# A nanobody against a Streptomyces STAS domain-containing protein

The starting design is a 125-residue nanobody that sits across the strands of a STAS domain-containing protein from Streptomyces, with CDR3 reaching over to the neighbouring helices.

Target sequence: MNISTFVVGYTAAIFPHGDIDHEALPALRAASDALPPDVRTVTWAMDQVPFMDTTALHLLHEQRTAARHRGRTLFVRGLRPQHHRLLTVAASVSPTMDFLALNRCR

Starting binder: EVQLVESGGGLVQPGGSLRLSCAASGFTFSDAWMSWVRQAPGKGLEWIGRISTGGSTDYNPSLKSLVTISRDNSKNTLYLQMNSLRAEDTATYYCAKELRAYDLSGRTGNMPYYWGQGTTVTVSS

Predicted starting complex, target first:
């Protein structure tokens, strides 16, 4: 999986290219961990992610927790219709995967 | 596609002023949040400020007294006015189109996403 990253001042963006599944997690975590410590906002741009399973929601949950520890705010953009369907299903089966607020961002 | 072309850079004396322009095409300029970012030689990117669709501005506090961002939607052009320039203001200046992003509670934020090639400002006596 290819991952592009840029940092501007205290803002960073991570751009995964390809499907987010279990095999992608190590690279995605590494990209997040490599961000400079003074970064205060991180955006995950999902524009080039054709498919994600519940693994991606697990990643978002853990990244939100890590961001709070480091004093960062986590943002998401570019969700596709498949991602929105996943969010709906996941919220119905688990409170920790309730990211339904992102569905109004269609 | 989205194209941003900065202009107006050059050599300027300390204490001088300069206005940069950014010509935008490939999108509806009036619907976009826009920003300016700079990079001094050998340094990281530094955010200067942003301007909303309605013309409201927000600036990097360390630069607020030196810069003014404006837009002319009829000309699809973003401007950066810089005053009282110093040697440390020597940099390549980039115009950026911002895209909307959302936190996990659905609150909005923006980030610079599309970039121009930059215009170089040199402040030297």
């Amino acid at each position: 999986m290819n991952i592009s990253t840029f940092v501007v001042g205290y803002t960073a963006a991570i751009f995964p290219h390809g499907d987010i599944d279990h095999e992608a997690l190590p690279a995605l975590r590494a990209a997040s961990d490599a961000l400079p410590p003074d970064v205060r906002t991180v955006t995950w741009a999902m524009d080039q992610v054709p498919f994600m399973d519940t693994t991606a929601l697990h990643l978002l949950h853990e990244q939100r927790t890590a961001a709070r520890h480091r004093g960062r705010t986590l943002f998401v953009r570019g969700l596709r219709p498949q991602h929105h369907r996943l969010l709906t299903v996941a919220a119905s089966v688990s409170p920790t995967m309730d990211f339904l607020a992102l569905n109004r961002c269609r | 596609e989205v194209q941003l072309v900065e202009s107006g850079g050059g050599l300027v004396q300390p204490g001088g002023s300069l206005r940069l322009s950014c010509a935008a095409s490939g999108f509806t300029f009036s619907d976009a949040w826009m920003s300016w970012v700079r990079q001094a030689p050998g340094k990281g990117l530094e955010w200067i400020g942003r301007i909303s669709t309605g013309g409201s501005t927000d600036y990097n506090p360390s630069l607020k007294s030196l810069v003014t961002i404006s837009r002319d939607n009829s000309k699809n052009t973003l401007y950066l006015q810089m005053n009282s320039l110093r040697a440390e203001d020597t940099a390549t200046y980039y115009c950026a189109k911002e895209l909307r992003a959302y936190d996990l509670s659905g609150r909005t934020g923006n980030m610079p996403y599309y970039w121009g090639q930059g215009t170089t400002v040199t402040v030297s006596s």

All structures and binding effects here come from computation rather than measurement. Numbering is sequential along each chain, not an antibody scheme.

The binder's framework residues V37, L45, W47 and W115 gather around target V8, and W115 also meets target F6. In CDR3, L99 through D103 run along target F75 to R77, while L104 and S105 reach the helices. Binder M111 and Y113 rest on the strands around target F15.

Each round edits the baseline, meaning the best design so far.

## CDR3 along the target's strands

Round 1 makes one change to the binder, P112R, and the predicted outcome is a decline in binding. Binder P112 only grazes target F6, and the arginine variant has no reliable pose. With so little contact to lose, the proline may matter more for shaping the loop between M111 and Y113. It stays.

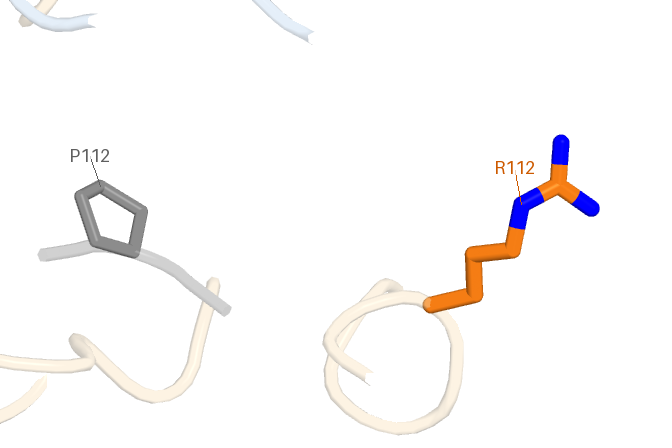
P112R is laid onto the earlier pose, old side chain gray and new one orange, with no target residue (blue in the close-ups) near enough to draw. Here and below, any dashes link polar atoms that lie close in one sampled model; the text counts only contacts that most of the models share.

In round 2, Y102R is estimated to diminish binding. Binder Y102 makes a backbone-to-backbone hydrogen bond with target V76 and lies against target C105, whereas the variant cannot be placed confidently. Arginine has the same backbone groups, so the likely problem is its side chain, perhaps a positive charge near target R104. The edit is dropped.

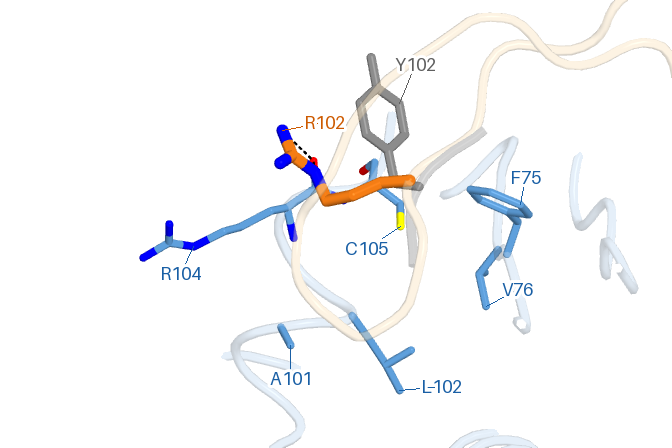
Y102R is shown with target F75, V76, R104 and C105.

Bearing S105E+M111F in round 3, the binder is predicted to bind more strongly. Binder S105 had a hydrogen bond involving backbone to target R104, while E105 only brushes target A101 and R104, though its negative charge may suit that arginine. Binder F111 covers the same patch as methionine: target F6, A13, F15, T43 and R77. Binder L104 loses contact with target L74. This round alone cannot divide the credit, and both edits enter the baseline.

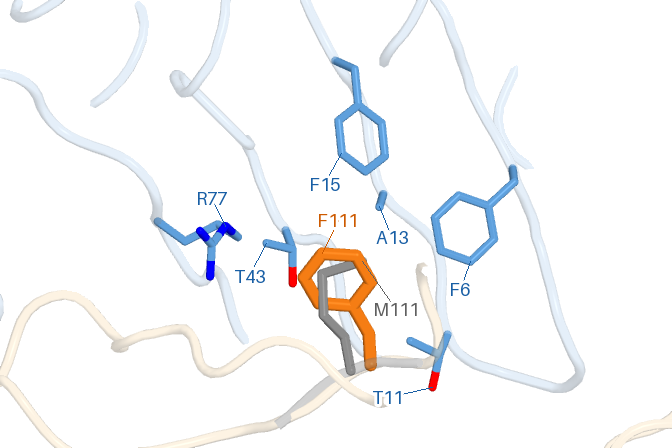
M111F is shown with target F6, A13, F15, T43 and R77.

Should round 4's Y102N+F111Y be adopted, the target is expected to be held far more weakly. No dependable pose remains. Asparagine puts a small polar group where tyrosine met target C105, and Y111 adds a hydroxyl to a largely hydrophobic patch. Either could be costly, and neither is kept.

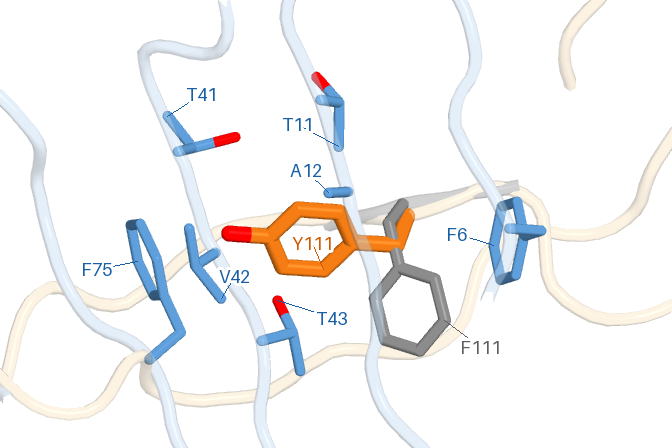
F111Y is laid onto the earlier pose near target F6, T11, T41 and T43.

Round 5 introduces Y102I, with about no change in predicted binding. Isoleucine keeps the backbone bond to target V76 and leans on target L102 instead of C105, while binder L104 regains target L74. An aromatic ring therefore seems optional if another hydrophobic side chain supports the backbone pairing. The baseline keeps tyrosine.

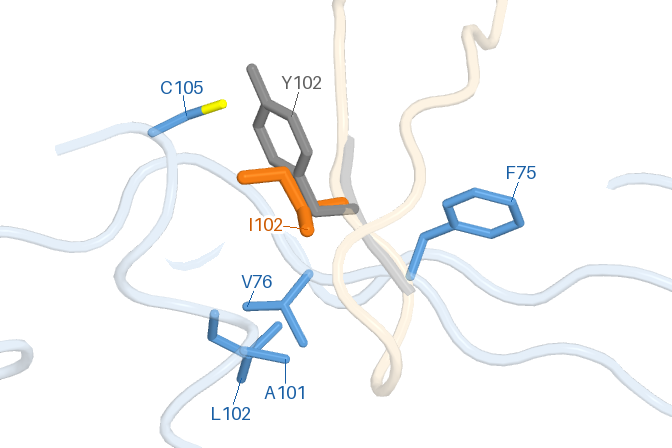
Y102I is shown with target F75, V76, L102 and C105.

## The helix contact and target F75

For round 6, the estimate is that L104R greatly diminishes binding. Binder L104 nestles against target R64, F99 and L102, and the variant finds no convincing pose. Arginine would bring a charge into an oily site and close to another arginine, which plausibly explains the loss. Leucine stays.

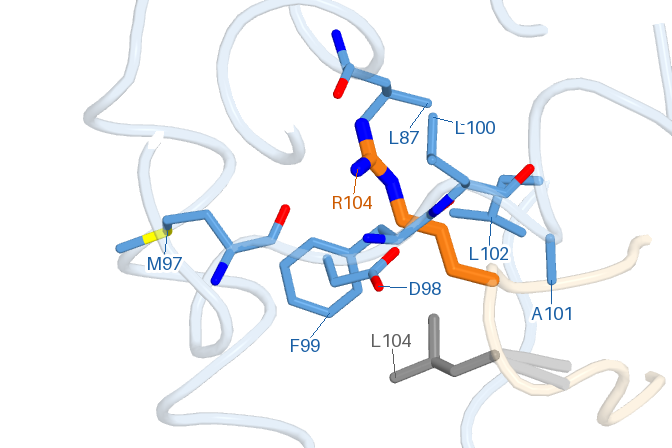
L104R is laid onto the earlier pose near target L87, M97, F99 and L102.

With R100K+L104I in round 7, the binder is predicted to bind far less strongly. The baseline has a backbone hydrogen bond between binder R100 and target R77, plus the L104 packing, but the variant's placement is uncertain. Both swaps look conservative, although isoleucine branches closer to the backbone and may fit the leucine site badly. The edits are not separated here, and both are dropped.

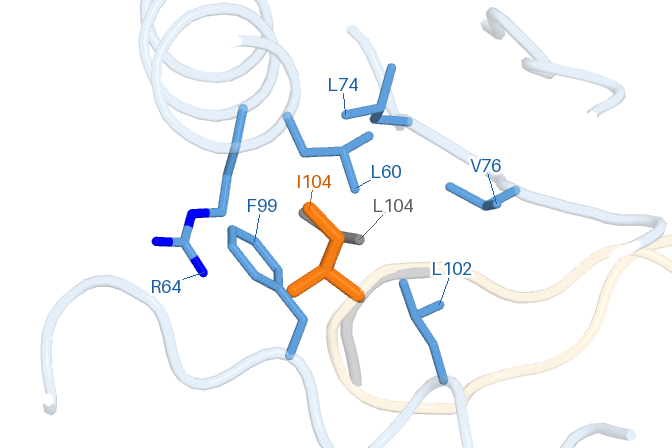
L104I is shown with target L60, R64, L74, F99 and L102.

If round 8's D103I is adopted, the modelled hold on the target becomes much weaker. Binder D103 lies against target F75, and no trustworthy pose emerges with isoleucine. A greasier residue beside a phenylalanine sounds attractive, so the contact alone does not explain this. Aspartate may help set the loop's shape, and it is retained.

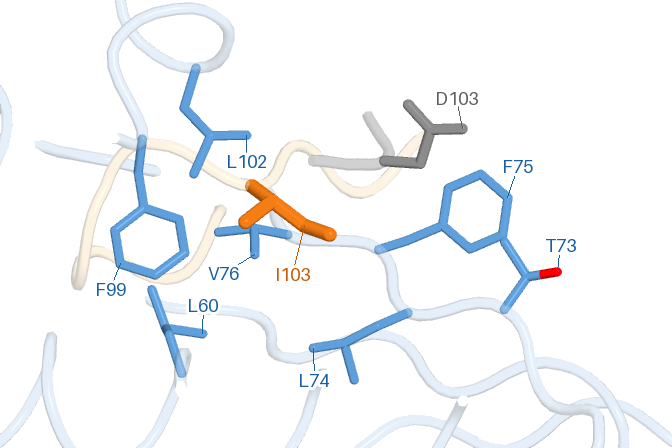
D103I is laid onto the earlier pose near target T73, L74, F75 and V76.

## The face around target F15 and R77

The change in round 9 is F111G, and the predicted outcome is a steep decline. Binder F111 spans target F6, A13, F15, T43 and R77, while the glycine variant has no settled pose. Removing the side chain presumably leaves this broad patch uncovered and loosens the loop as well. The baseline is unchanged.

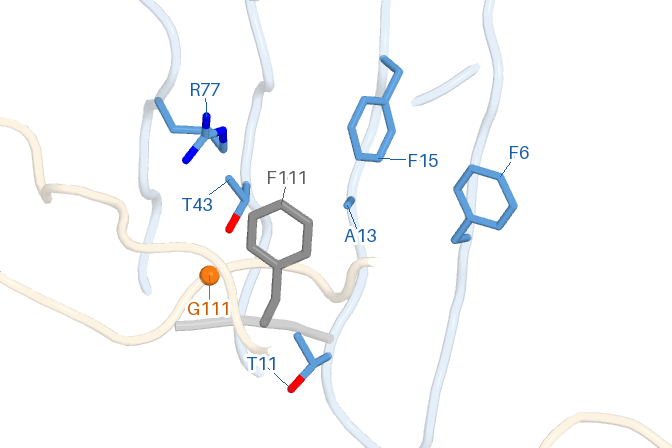
F111G is shown with target F6, A13, F15, T43 and R77.

Round 10's A101G is estimated to diminish binding sharply. Binder A101 tucks against target F75 and R77, and with glycine the binder cannot be reliably positioned. Only a methyl group goes, but it probably both fills a small space and restrains the backbone beside the bond to target V76. Alanine stays.

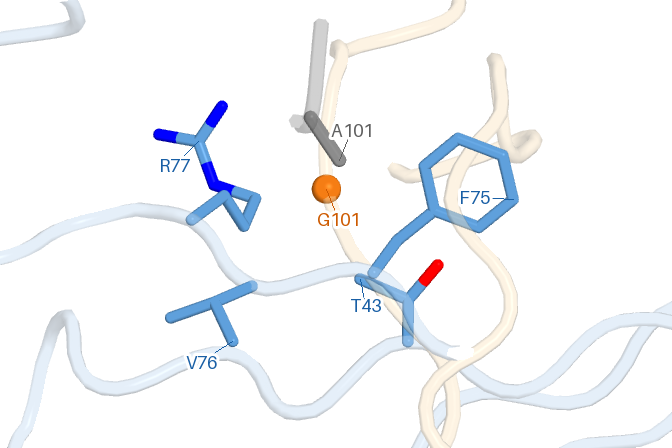
A101G is laid onto the earlier pose near target T43, F75, V76 and R77.

Carrying G109M+Y113T in round 11, the binder is expected to bind much less strongly. In the baseline, binder G109 skims target F75 and Y113 rests on target F15, while the variant yields no credible pose. Methionine could crowd the loop, or threonine could be too short to replace the aromatic contact. Neither can be singled out, and neither is kept.

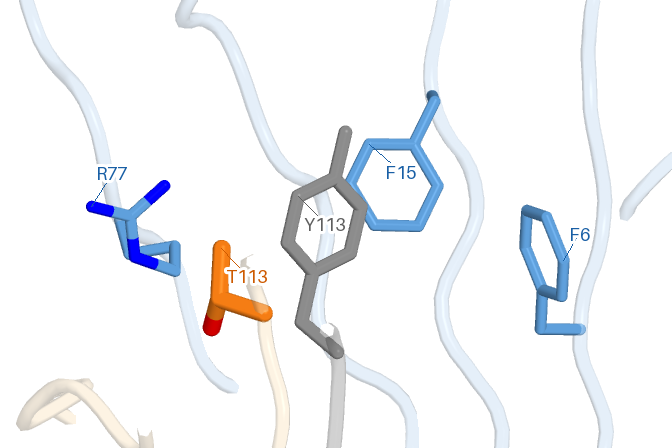
Y113T is shown with target F6, F15 and R77.

Should R100S be adopted in round 12, the target is predicted to be held about equally tightly. Serine preserves the backbone hydrogen bond to target R77, which suggests that the binder's long, charged side chain adds little here. It also points suspicion toward L104I in round 7, without clearing lysine. The baseline retains R100.

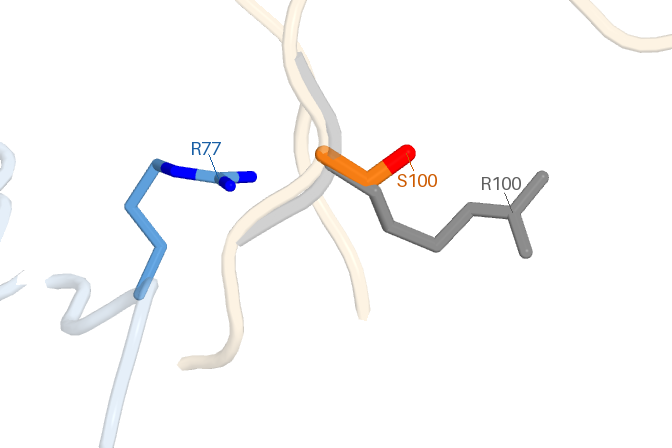
R100S is shown with target R77.

Round 13 applies F111M, and the computed outcome is an improvement. Methionine still meets target F6, F15, T43 and R77, though no longer A13, and binder Y113 gains contact with target D47. A flexible chain may settle into this patch better than a rigid ring.

This becomes the baseline. It differs from the start only by S105E, so the predicted gain in round 3 can now be assigned to the glutamate.

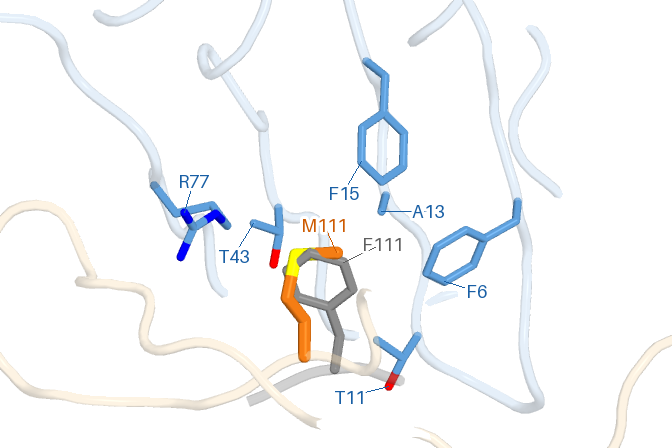
F111M is shown with target F6, A13, F15, T43 and R77.

## The loop beside target F75 and R104

In round 14, D103Y is estimated to reduce binding greatly. Aspartate's contact with target F75 gives way to a complex that cannot be modelled with confidence. Both a branched and an aromatic replacement have now fared badly, suggesting that binder position 103 depends on aspartate's small size, polarity or backbone preferences. D103 stays.

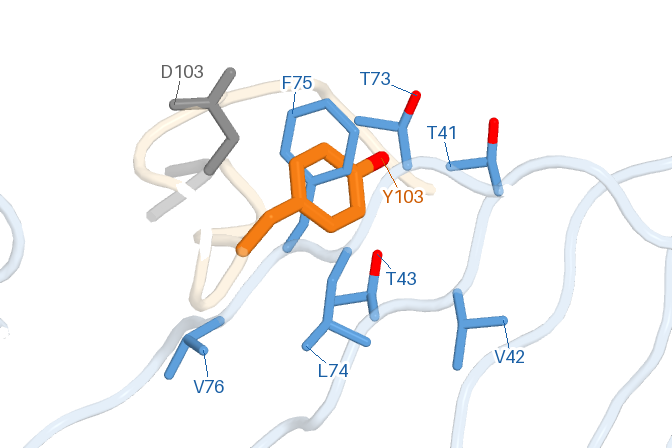
D103Y is laid onto the earlier pose near target T43, T73, L74 and F75.

Bearing G106W in round 15, the binder is predicted to bind far less strongly. Binder G106 makes only glancing contact with target A101 and R104, and the variant has no clear pose. The loop may lack room for tryptophan, or may need a backbone bend that glycine makes easily. The edit is dropped.

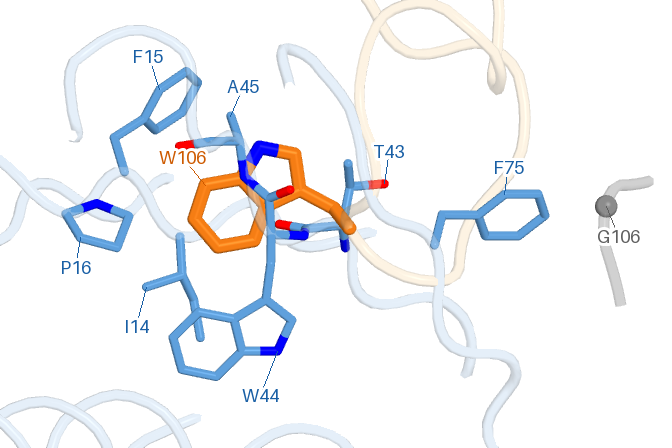
G106W is laid onto the earlier pose near target F15, T43, A45 and F75.

If G106L is adopted in round 16, the expected hold on the target is much weaker. Again, the light contact with target A101 and R104 gives way to an uncertain placement. Leucine is considerably smaller than tryptophan, which strengthens the inference that glycine itself matters, although no small replacement is tested. Binder G106 remains.

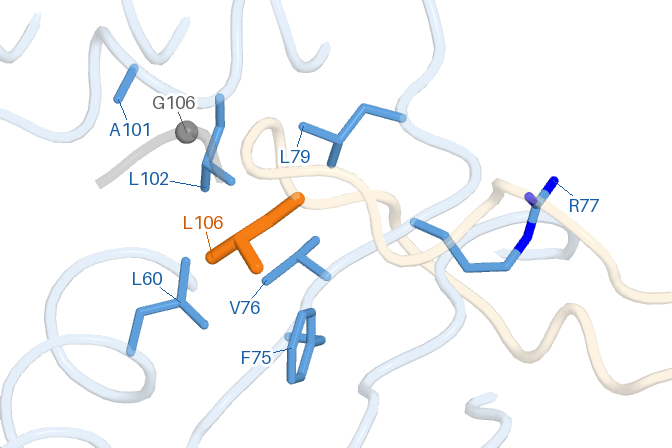
G106L is laid onto the earlier pose near target F75, V76, R77 and L102.

Round 17 brings in T108P, and the predicted outcome is an improvement. Threonine and proline both just graze target F75, so the contacts do not explain the gain. Proline restricts the backbone and may hold CDR3 closer to its bound shape. T108P joins the baseline.

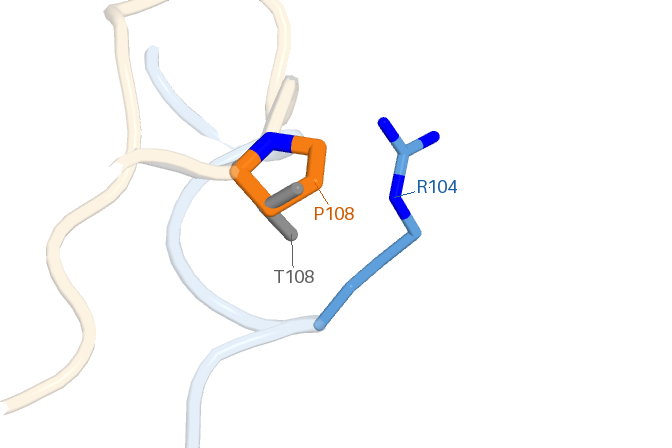
T108P is shown with target R104.

In round 18, A101L+Y102I is estimated to diminish binding severely. Binder A101 fits against target F75 and R77, and Y102 pairs with target V76, but the variant has no reliable pose. Y102I alone was roughly neutral on an earlier baseline, so the likelier cause is leucine overfilling the alanine's space. Neither edit is carried forward.

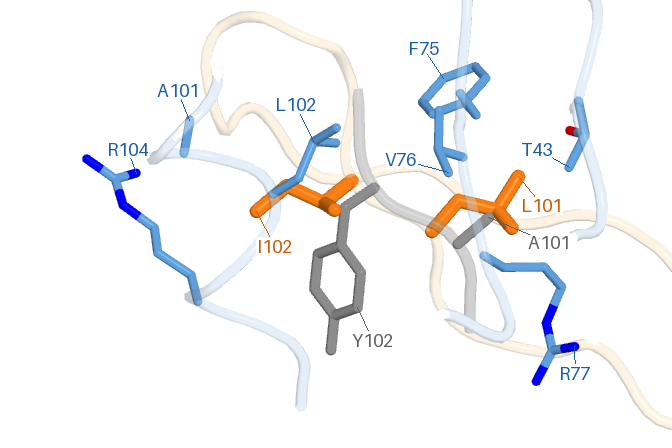
A101L+Y102I is shown with target T43, F75, V76, R77 and L102.

## What this target wants from a binder

The best design overall is the start with S105E+T108P. Its predicted binding is far better than the start's, and its interface is modelled with moderate confidence.

Final binder: EVQLVESGGGLVQPGGSLRLSCAASGFTFSDAWMSWVRQAPGKGLEWIGRISTGGSTDYNPSLKSLVTISRDNSKNTLYLQMNSLRAEDTATYYCAKELRAYDLEGRPGNMPYYWGQGTTVTVSS

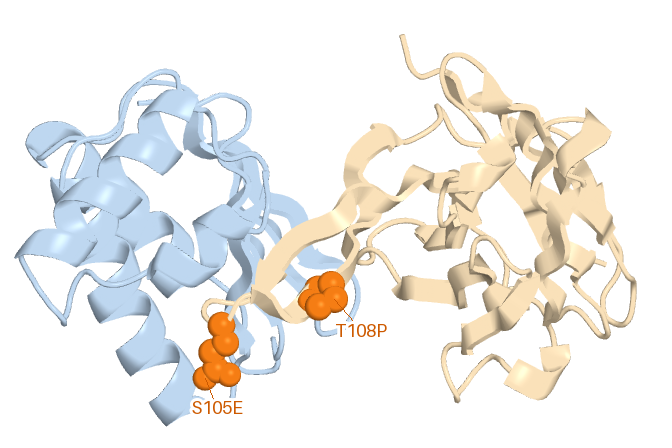
The whole final complex is shown with the target pale blue, the binder pale orange and the side chains that differ from the start as orange spheres.

The predictions favor a CDR3 that follows target V76 and R77 through backbone hydrogen bonds from binder positions 100 and 102. Those side chains have some freedom: arginine or serine serves at 100, and tyrosine or isoleucine at 102. Their neighbours look stricter, with alanine preferred at 101 and aspartate at 103.

Hydrophobic packing flanks this stretch. The favored binder sets leucine at 104 against target R64, F99 and L102, and methionine, ahead of phenylalanine, at 111 over target F6 and F15. In the final model, binder Y113 meets target F15 and R77 and hydrogen-bonds to target D47. The hydrophobic framework cluster around target V8 persists, though no edit tests it.

Within the binder's loop, the predictions favor glutamate at 105, glycine at 106 and proline at 108 and 112, even though these hardly touch the target. They argue against arginine at binder positions 102, 104 and 112, against bulky hydrophobic residues at 103 and 106, and against trimming 101 or 111 to glycine.